# Reading a Helical Target Surface, One Mutation at a Time

Target, an NAD(P)-binding domain-containing protein from Actinomycetes (the sequence may be one domain of it): MIQTCAPSTPRVLIIDPAPAAFAVQELERFTALGLAPTVNLRRVTDPAVCAQIAARWDCIDIDGFDTEELVATIERGCGYDALKCRAGIPLTSDVLERATADTLDQPLRLVGRAATGLDTFDLDAARALNVAIRFSAGANAAAVAEFTIGLMLDGLRGISRRSAALHAADWSTAIGDLPARSLSESRVGIIGTGTIAREVATRLASFGTEVWVHGSTRFTPESAAGWPGRRTESLSELLSSCDVVTVHVPGTSETNALLGAAELREMRPNSLLVNTSRASVVPEEALDAVLRETNSGPSHACIDVFAREGQQFDSPLAGNPHATLTPHMAGMTSSAMRAASTQLLDEFARFYASGK

Starting binder, a minibinder of 91 residues: GLSEEEREELGKRVLVRMRERAKERGVKITPKQLEVLNHIAFNAYVDVYFERHSSLDEDLFFEELSPHFFKLYDLFKRLGYDLEKKDHYLN

Computed backbone of the complex, before any changes:
Amino acid sequence: MIQTCAPSTPRVLIIDPAPAAFAVQELERFTALGLAPTVNLRRVTDPAVCAQIAARWDCIDIDGFDTEELVATIERGCGYDALKCRAGIPLTSDVLERATADTLDQPLRLVGRAATGLDTFDLDAARALNVAIRFSAGANAAAVAEFTIGLMLDGLRGISRRSAALHAADWSTAIGDLPARSLSESRVGIIGTGTIAREVATRLASFGTEVWVHGSTRFTPESAAGWPGRRTESLSELLSSCDVVTVHVPGTSETNALLGAAELREMRPNSLLVNTSRASVVPEEALDAVLRETNSGPSHACIDVFAREGQQFDSPLAGNPHATLTPHMAGMTSSAMRAASTQLLDEFARFYASGK
Amino acid sequence: GLSEEEREELGKRVLVRMRERAKERGVKITPKQLEVLNHIAFNAYVDVYFERHSSLDEDLFFEELSPHFFKLYDLFKRLGYDLEKKDHYLN
Repeated sequence: MIQTCAPSTPRVLIIDPAPAAFAVQELERFTALGLAPTVNLRRVTDPAVCAQIAARWDCIDIDGFDTEELVATIERGCGYDALKCRAGIPLTSDVLERATADTLDQPLRLVGRAATGLDTFDLDAARALNVAIRFSAGANAAAVAEFTIGLMLDGLRGISRRSAALHAADWSTAIGDLPARSLSESRVGIIGTGTIAREVATRLASFGTEVWVHGSTRFTPESAAGWPGRRTESLSELLSSCDVVTVHVPGTSETNALLGAAELREMRPNSLLVNTSRASVVPEEALDAVLRETNSGPSHACIDVFAREGQQFDSPLAGNPHATLTPHMAGMTSSAMRAASTQLLDEFARFYASGK
Repeated sequence: GLSEEEREELGKRVLVRMRERAKERGVKITPKQLEVLNHIAFNAYVDVYFERHSSLDEDLFFEELSPHFFKLYDLFKRLGYDLEKKDHYLN
């Protein structure tokens, strides 16, 4: 196909294309918006998808997590009007400054992230350099809520633990502490009041579960009236009263170590903790220690997030029989990831329609 | 476009020609790797060909596919794809 990449055609650097199931479709939508994609293939693992992309679009092969390699690529391409990335790509002040240099044919104007967090972006630098930031907010809320409730069921009923015992042919261990506690008979405390927290509360109401919710001072009694369950003003009241506590707050300096050892010990004996939000909220060493204590704080925890994730996974919780561990997968459904891509493309469409 | 049957038959003829072209260029590739890579390149390009052309000219098709095949050969070596896992690629 002969497509003219005229100097006036805005170029978009696709640092990470969408997952294989819809990567080509995403790139076709960028093209339909009047953008010229340059696609990084480094993390494309399906050779057929890689070949399909290479047949239609300009391609590169870089480590997008290496800021010097990323900047060198932007400079070599004489700039890109926009960047698109997924989680983890660092857009530091140095990257943004060099990507917006007026010596480039296309200084950067827009960054899009098909993820919920902006942790690796220097937002102050972006603002100072007049770089618009767009992201897909809330696209995975239903998926995370479903997974969170799945972890509650697993933690309360011992599904994963009992399954593992039977695979080891150990029937005694598999049934040793039955009968288990029902979710519908439990009081569940939700820490946080964002979109995911609301999706969890709504689903728990369908189970007939007693729901308690704790938020910041901005979570007023009026705000709480639209929620199932009871608002609490005190974190301590929630911790001491609930059979299950689930964490749904962002990772900030204010929420760092929100549930340290002292707070964990305020939880009821034999209670369950679920964390699908951020590792920093519940320090892993403190949780490991408290889980090993007899009749103090939670007796089990279901943890989807860690300080050191990926191939370098290292957690004090590893090997703790009172912890169920999952690999940061709460939001990883095909429908959630497709929704994130679609939402981001809609943001690009709005930007280019308004930005003439 | 091509029927599924026509596409399969074209793919077989293209593979024969691609083996000759790869030998001509001195490319170090096993017969199994060449078959897998040609299958991937062919399927990625056949739809692109018909976006650009209203009917099949088999010689033109091959001459447009050939540079794409060798581009993918170089790319897949740099990316480290294991072409010996053909049951994942030949569907």

The structures and the binding outcomes below all come from a structure prediction model; none is a laboratory measurement, and whether any of these designs really binds is unknown.

The site on the target combines a helical stretch, from Pro47 to Arg56, with nearby loops that contribute Leu41, Arg42, Val44, Thr45, Asp46 and Asp61. Much of the helical part is small and nonpolar: Pro47, Ala48, Cys50, Ala51, Ala54 and Ala55. Charge sits toward the edges, with Arg56 at one end and Asp61 on a loop.

The binder meets this surface mainly with helices 2 and 3. Ile40, Ala44, Val48 and Glu51 lie along helix 2, while His68, Leu72, Leu75, Phe76, Arg78 and Leu79 lie along helix 3. Tyr81 follows in a loop, and Tyr89 reaches Pro47 from helix 4. Each candidate changes one residue of the best design so far, which at first is the starting design.

## 1. p.Tyr81Thr

What happens if the large aromatic residue in the binder's loop after helix 3 becomes a small polar one?

Computed binding stays about level, so the starting design remains the best so far. Tyr81 hydrogen-bonds to the backbone of the target's Val44 and packs against Thr45, Pro47 and Cys50; Thr81 keeps only a slight touch on Pro47. Elsewhere, the binder's His68 gains Ala51, Leu75 gains Asp61 and Lys86 gains Pro47. These new contacts may make up for the lost ones.

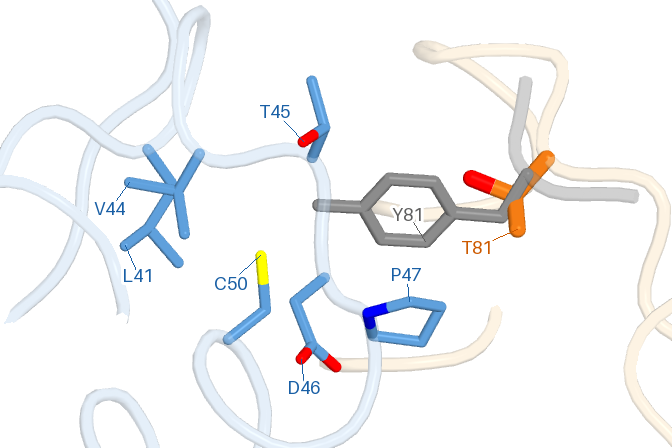
Close-up of p.Tyr81Thr near the target's Val44, Thr45, Pro47 and Cys50, with the old side chain in gray, the new one in orange and the target's residues in blue. Here and below, any dashes link polar atoms that lie close in one sampled model; the text follows the consensus of the predictions, so the two can differ.

## 2. p.Ile40Thr

Ile40 is a branched, nonpolar residue on helix 2. Can threonine, similar in shape but more polar, take its place?

The mutation is predicted to diminish binding, and the starting design is kept. Ile40 packs against the target's Pro47. Thr40 makes only light contact with Pro47, Ala48 and Ala51, touching more residues but none of them firmly. A likely reason is that threonine offers less nonpolar surface to a nonpolar patch.

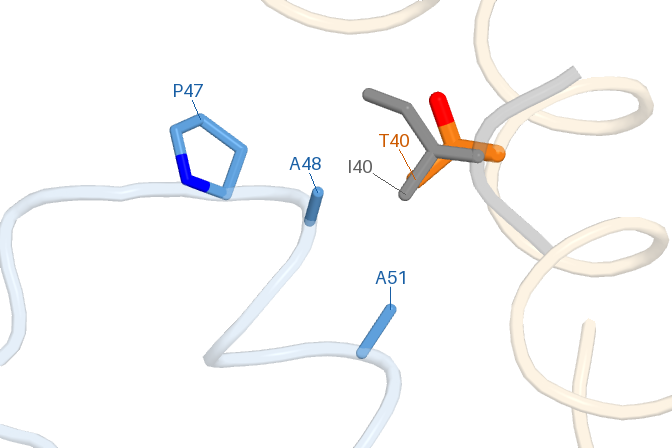
Close-up of p.Ile40Thr beside the target's Pro47, Ala48 and Ala51.

## 3. p.Leu72Ala

How much does the size of Leu72, on helix 3, matter if the replacement is also nonpolar?

A great deal, by this calculation: computed binding goes down sharply, and the mutation is not carried forward. Leu72 packs against the target's Ala51, whereas with Ala72 the model finds no placement it trusts. Since alanine is nonpolar too, the loss probably reflects its smaller size.

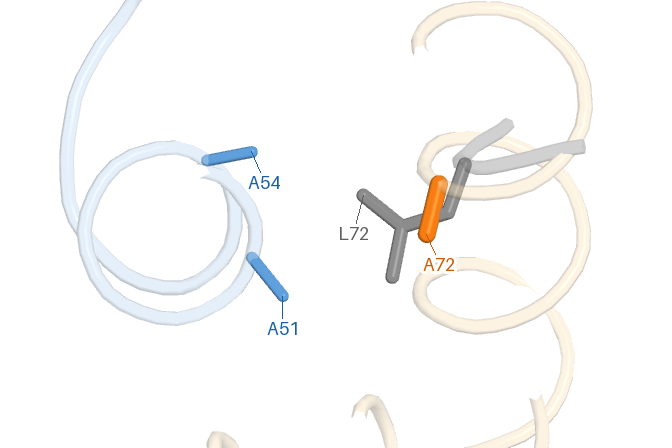
Close-up of p.Leu72Ala beside the target's Ala51 and Ala54.

## 4. p.Tyr81Phe

Back in the loop, phenylalanine keeps the aromatic ring of Tyr81 and drops only the hydroxyl. Does the hydroxyl matter?

Predicted affinity is essentially unchanged, and the starting design stays in place. Phe81 still packs against the target's Thr45, Pro47 and Cys50, but the hydrogen bond to the backbone of Val44 is gone. That bond therefore seems to add little to the prediction, which agrees with the neutral result for threonine here.

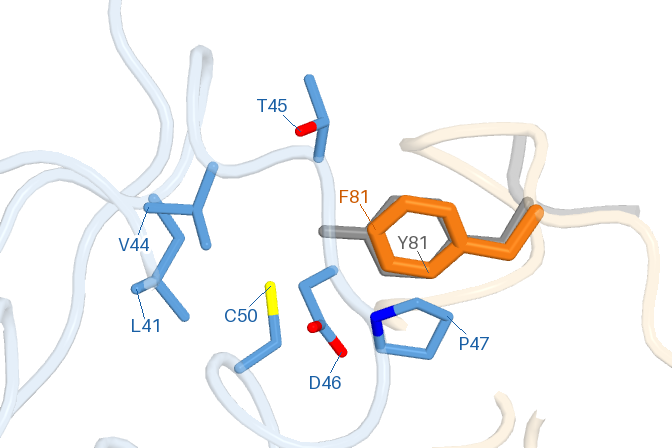
Close-up of p.Tyr81Phe near the target's Val44, Thr45, Pro47 and Cys50.

## 5. p.Arg52Leu

Arg52 is a long, positively charged residue near the end of the helix 2 contact surface. What if it becomes a nonpolar leucine?

This candidate is predicted to bind more weakly than the best design so far, which does not change. Arg52 only grazes the target's Ala55, so there is little contact to lose, yet with Leu52 the model has no reliable placement. The contacts alone do not explain the drop; losing the positive charge is one possible cause.

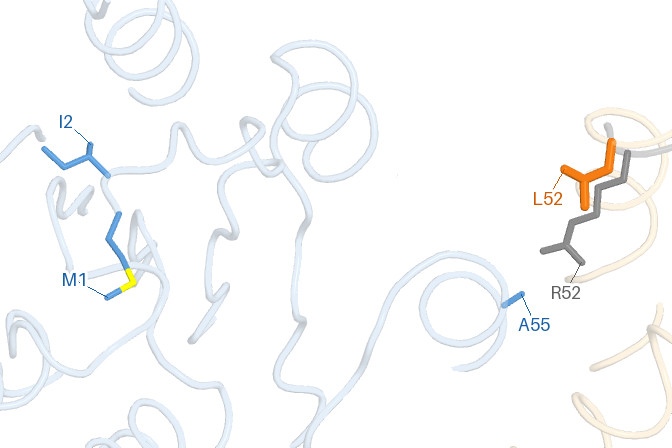
Close-up of p.Arg52Leu near the target's Met1, Ile2 and Ala55.

## 6. p.Glu51Trp

One position earlier on helix 2, could a big aromatic side chain do the work of a negatively charged one?

The calculation strongly disfavors it, and Glu51 is retained. Glu51 forms a salt bridge with the target's Arg56. Tryptophan carries no charge to pair with that arginine, which probably accounts for at least part of the loss, and the model cannot place the altered binder with confidence.

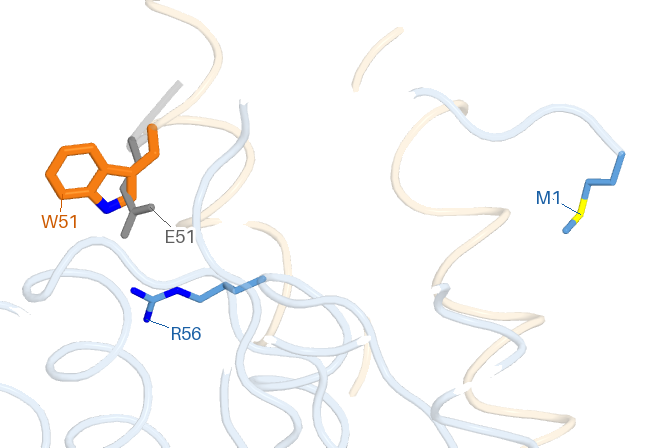
Close-up of p.Glu51Trp near the target's Met1 and Arg56.

## 7. p.Leu72Met

Alanine shortens position 72. What about methionine, which is nonpolar and of a size closer to leucine's?

Predicted affinity is lower, though the fall is not as steep as with alanine, and Leu72 stays. The contacts point the other way: Leu72 packs against the target's Ala51, while Met72 packs against Cys50, Ala51 and Ala54. More neighbors do not bring a better prediction here, and the contacts do not show why.

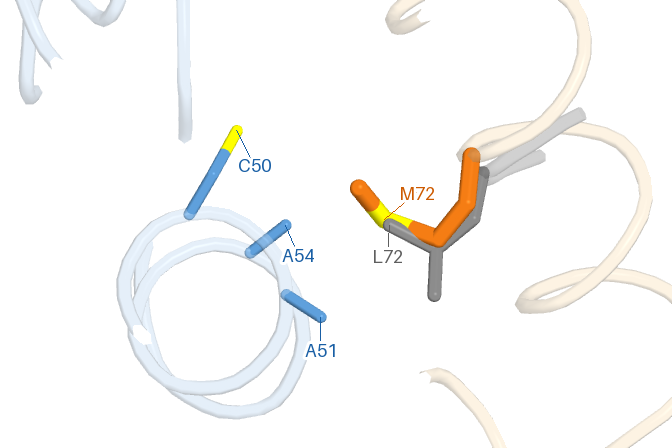
Close-up of p.Leu72Met beside the target's Cys50, Ala51 and Ala54.

## 8. p.Phe76Met

Phe76 is an aromatic residue on helix 3. Is a flexible nonpolar chain a fair substitute for its ring?

Computed binding goes down, and the best design so far keeps its phenylalanine. Both side chains pack against the target's Pro47 and Cys50, so the change shows up around them. The binder's Ile40 gains Ala48, and Arg52 and His68 gain hydrogen bonds to the backbones of Ala55 and Ala54. Tyr81, in turn, loses its hydrogen bond to the Val44 backbone and its packing on Cys50. Position 81 tolerates such losses in other candidates, so the missing aromatic ring at 76 may matter more.

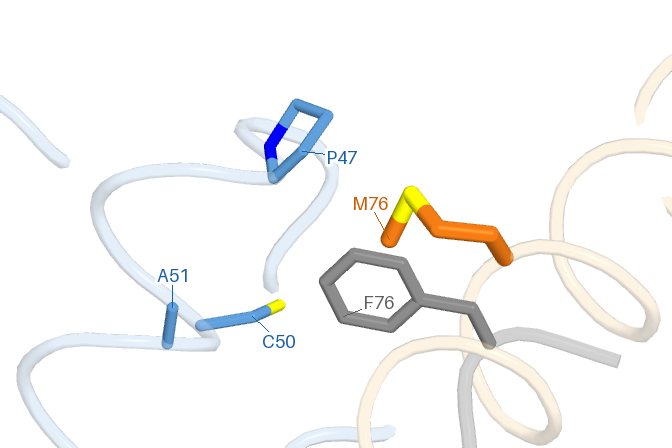
Close-up of p.Phe76Met beside the target's Pro47, Cys50 and Ala51.

## 9. p.Arg52Ile

Does position 52 respond differently to a nonpolar residue that is branched close to the backbone?

It does not: isoleucine, too, is predicted to diminish binding, and Arg52 remains. The light touch of Arg52 on the target's Ala55 gives way to no lasting contact from Ile52. As with leucine, a positive charge is replaced by a nonpolar chain, and that shared change may be the cause.

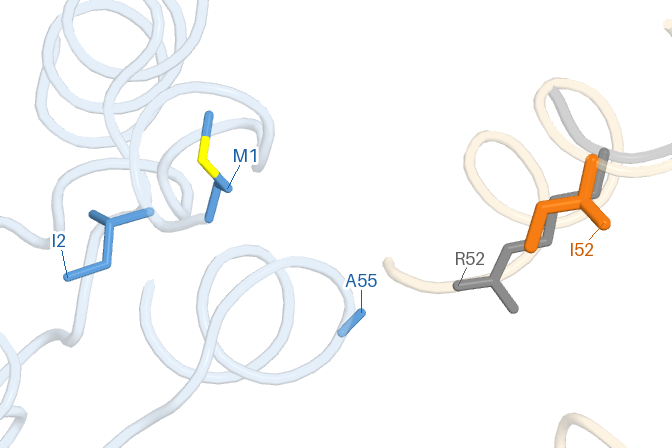
Close-up of p.Arg52Ile near the target's Met1, Ile2 and Ala55.

## 10. p.Asp47Tyr

Asp47 sits on helix 2 and carries a negative charge. What does a large aromatic residue do in its place?

The candidate is predicted to bind more weakly, and the starting design still stands. Asp47 and Tyr47 make the same faint contact with the target's Arg56. The visible difference is at the binder's Glu51, which loses its salt bridge with Arg56. Removing a negative charge near that arginine, along with the lost salt bridge, plausibly explains the result.

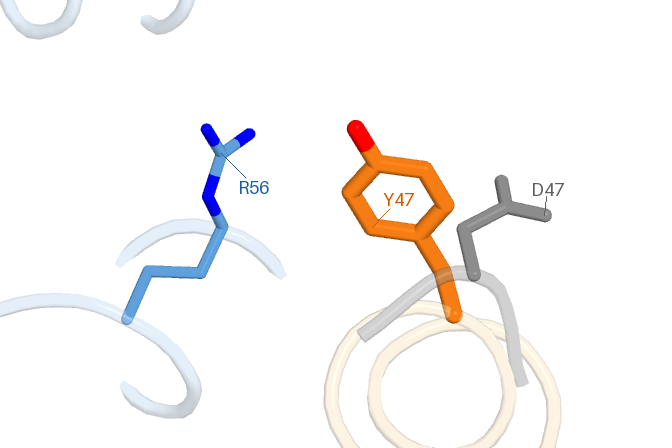
Close-up of p.Asp47Tyr beside the target's Arg56.

## 11. p.Val48Gln

Val48 is a compact nonpolar residue on helix 2. Would a longer, polar glutamine serve as well?

Computed binding falls steeply, and valine is kept. Val48 packs against the target's Arg56, but the model offers no dependable placement for Gln48. The extra polarity may be poorly suited to this packed position, although a single substitution cannot separate polarity from size.

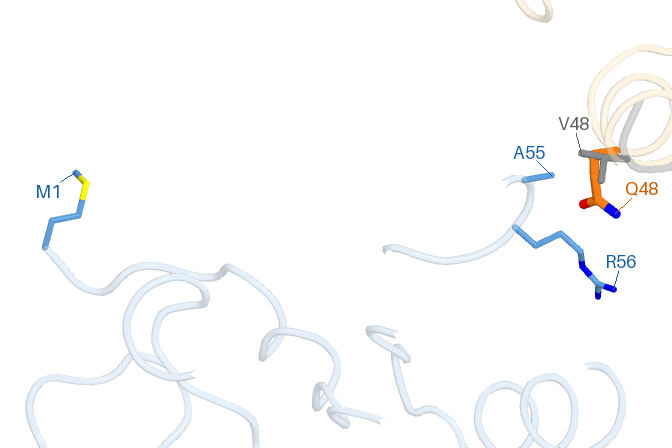
Close-up of p.Val48Gln near the target's Met1, Ala55 and Arg56.

## 12. p.Arg78Tyr

On helix 3, Arg78 faces a loop of the target. Can tyrosine replace it?

This mutation is heavily disfavored by the calculation, and Arg78 stays. The arginine forms a salt bridge with the target's Asp61. Tyrosine has no positive charge to offer that aspartate, the likeliest reason for the loss, and the model is left without a confident placement.

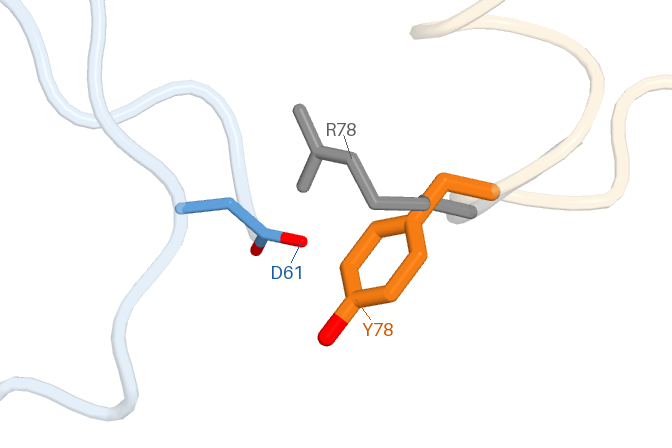
Close-up of p.Arg78Tyr beside the target's Asp61.

## 13. p.Arg52Val

Valine is smaller than both leucine and isoleucine. Does that make it more acceptable at position 52?

Predicted affinity is again lower, so arginine holds its place. Val52 makes no stable contact with the target, where Arg52 at least brushes Ala55, and the neighboring Glu51 loses its salt bridge with Arg56. All three nonpolar replacements lack arginine's charge, and all three are predicted to weaken binding.

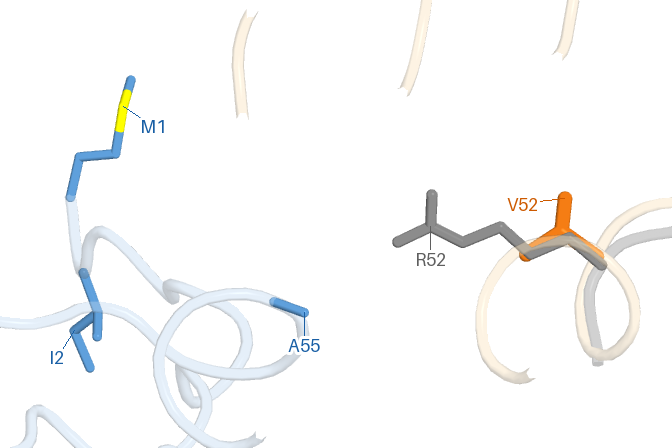
Close-up of p.Arg52Val near the target's Met1, Ile2 and Ala55.

## 14. p.Lys86Tyr

Lys86, on helix 4, has no lasting contact with the target. What might an aromatic residue do there?

It is predicted to boost binding, and this candidate becomes the best design so far. Tyr86 packs against the target's Pro47, and the binder's Tyr89 adds Ala48 to its contacts. An aromatic ring probably suits the nonpolar proline better than a charged lysine does.

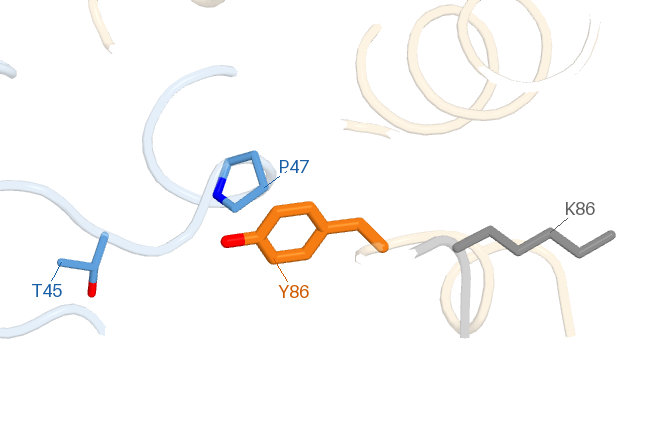
Close-up of p.Lys86Tyr beside the target's Thr45 and Pro47.

## 15. p.His68Phe

With Tyr86 in place, attention moves to helix 3. What if His68 becomes phenylalanine, trading one aromatic ring for a less polar one?

The new candidate is predicted to bind more tightly and replaces the previous best. His68 packs against the target's Ala54 and Ala55; Phe68 holds both and adds Ala51. A less polar ring is likely a better match for three alanines.

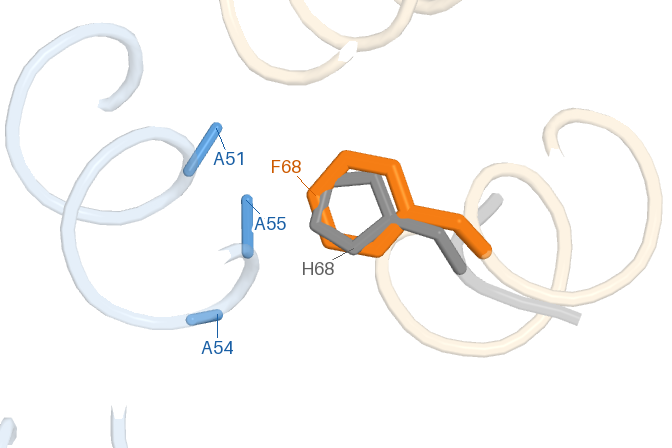
Close-up of p.His68Phe beside the target's Ala51, Ala54 and Ala55.

## The final design and what this target wants

The best design overall carries p.Lys86Tyr and p.His68Phe, and its predicted affinity is far higher than that of the starting design.

Final binder: GLSEEEREELGKRVLVRMRERAKERGVKITPKQLEVLNHIAFNAYVDVYFERHSSLDEDLFFEELSPFFFKLYDLFKRLGYDLEKYDHYLN

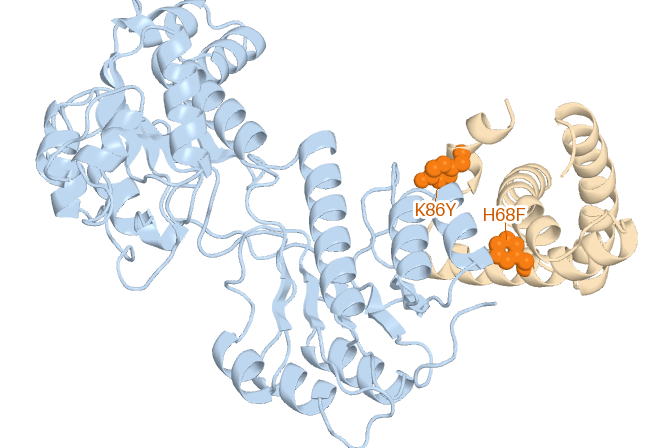
The whole final complex, with the target in pale blue, the binder in pale orange and the side chains that differ from the start, Phe68 and Tyr86, as orange spheres.

In the final model, Tyr86 also hydrogen-bonds to the backbone of the target's Thr45, and Tyr89 hydrogen-bonds to Asp46.

For the small, nonpolar helical surface, the predictions favor nonpolar side chains of the right size. Leucine at 72 does better than alanine or methionine, isoleucine at 40 better than threonine, and valine at 48 better than glutamine. Aromatic rings are favored at 68, 76 and 86, around the target's alanines, Pro47 and Cys50. Position 81 is more forgiving: tyrosine, phenylalanine and threonine come out about level.

At the charged edges, the predictions favor keeping Glu51 opposite the target's Arg56 and Arg78 opposite Asp61. They also favor Asp47 over tyrosine and Arg52 over leucine, isoleucine or valine, though the direct contacts of both residues are slight and the reasons less certain.

What to avoid, then, is trimming Leu72, putting polar residues at 40 or 48, and giving up charge at 47, 51, 52 or 78. Counting contacts is not enough either, since methionine at 72 touches more of the target and is still predicted to bind more weakly.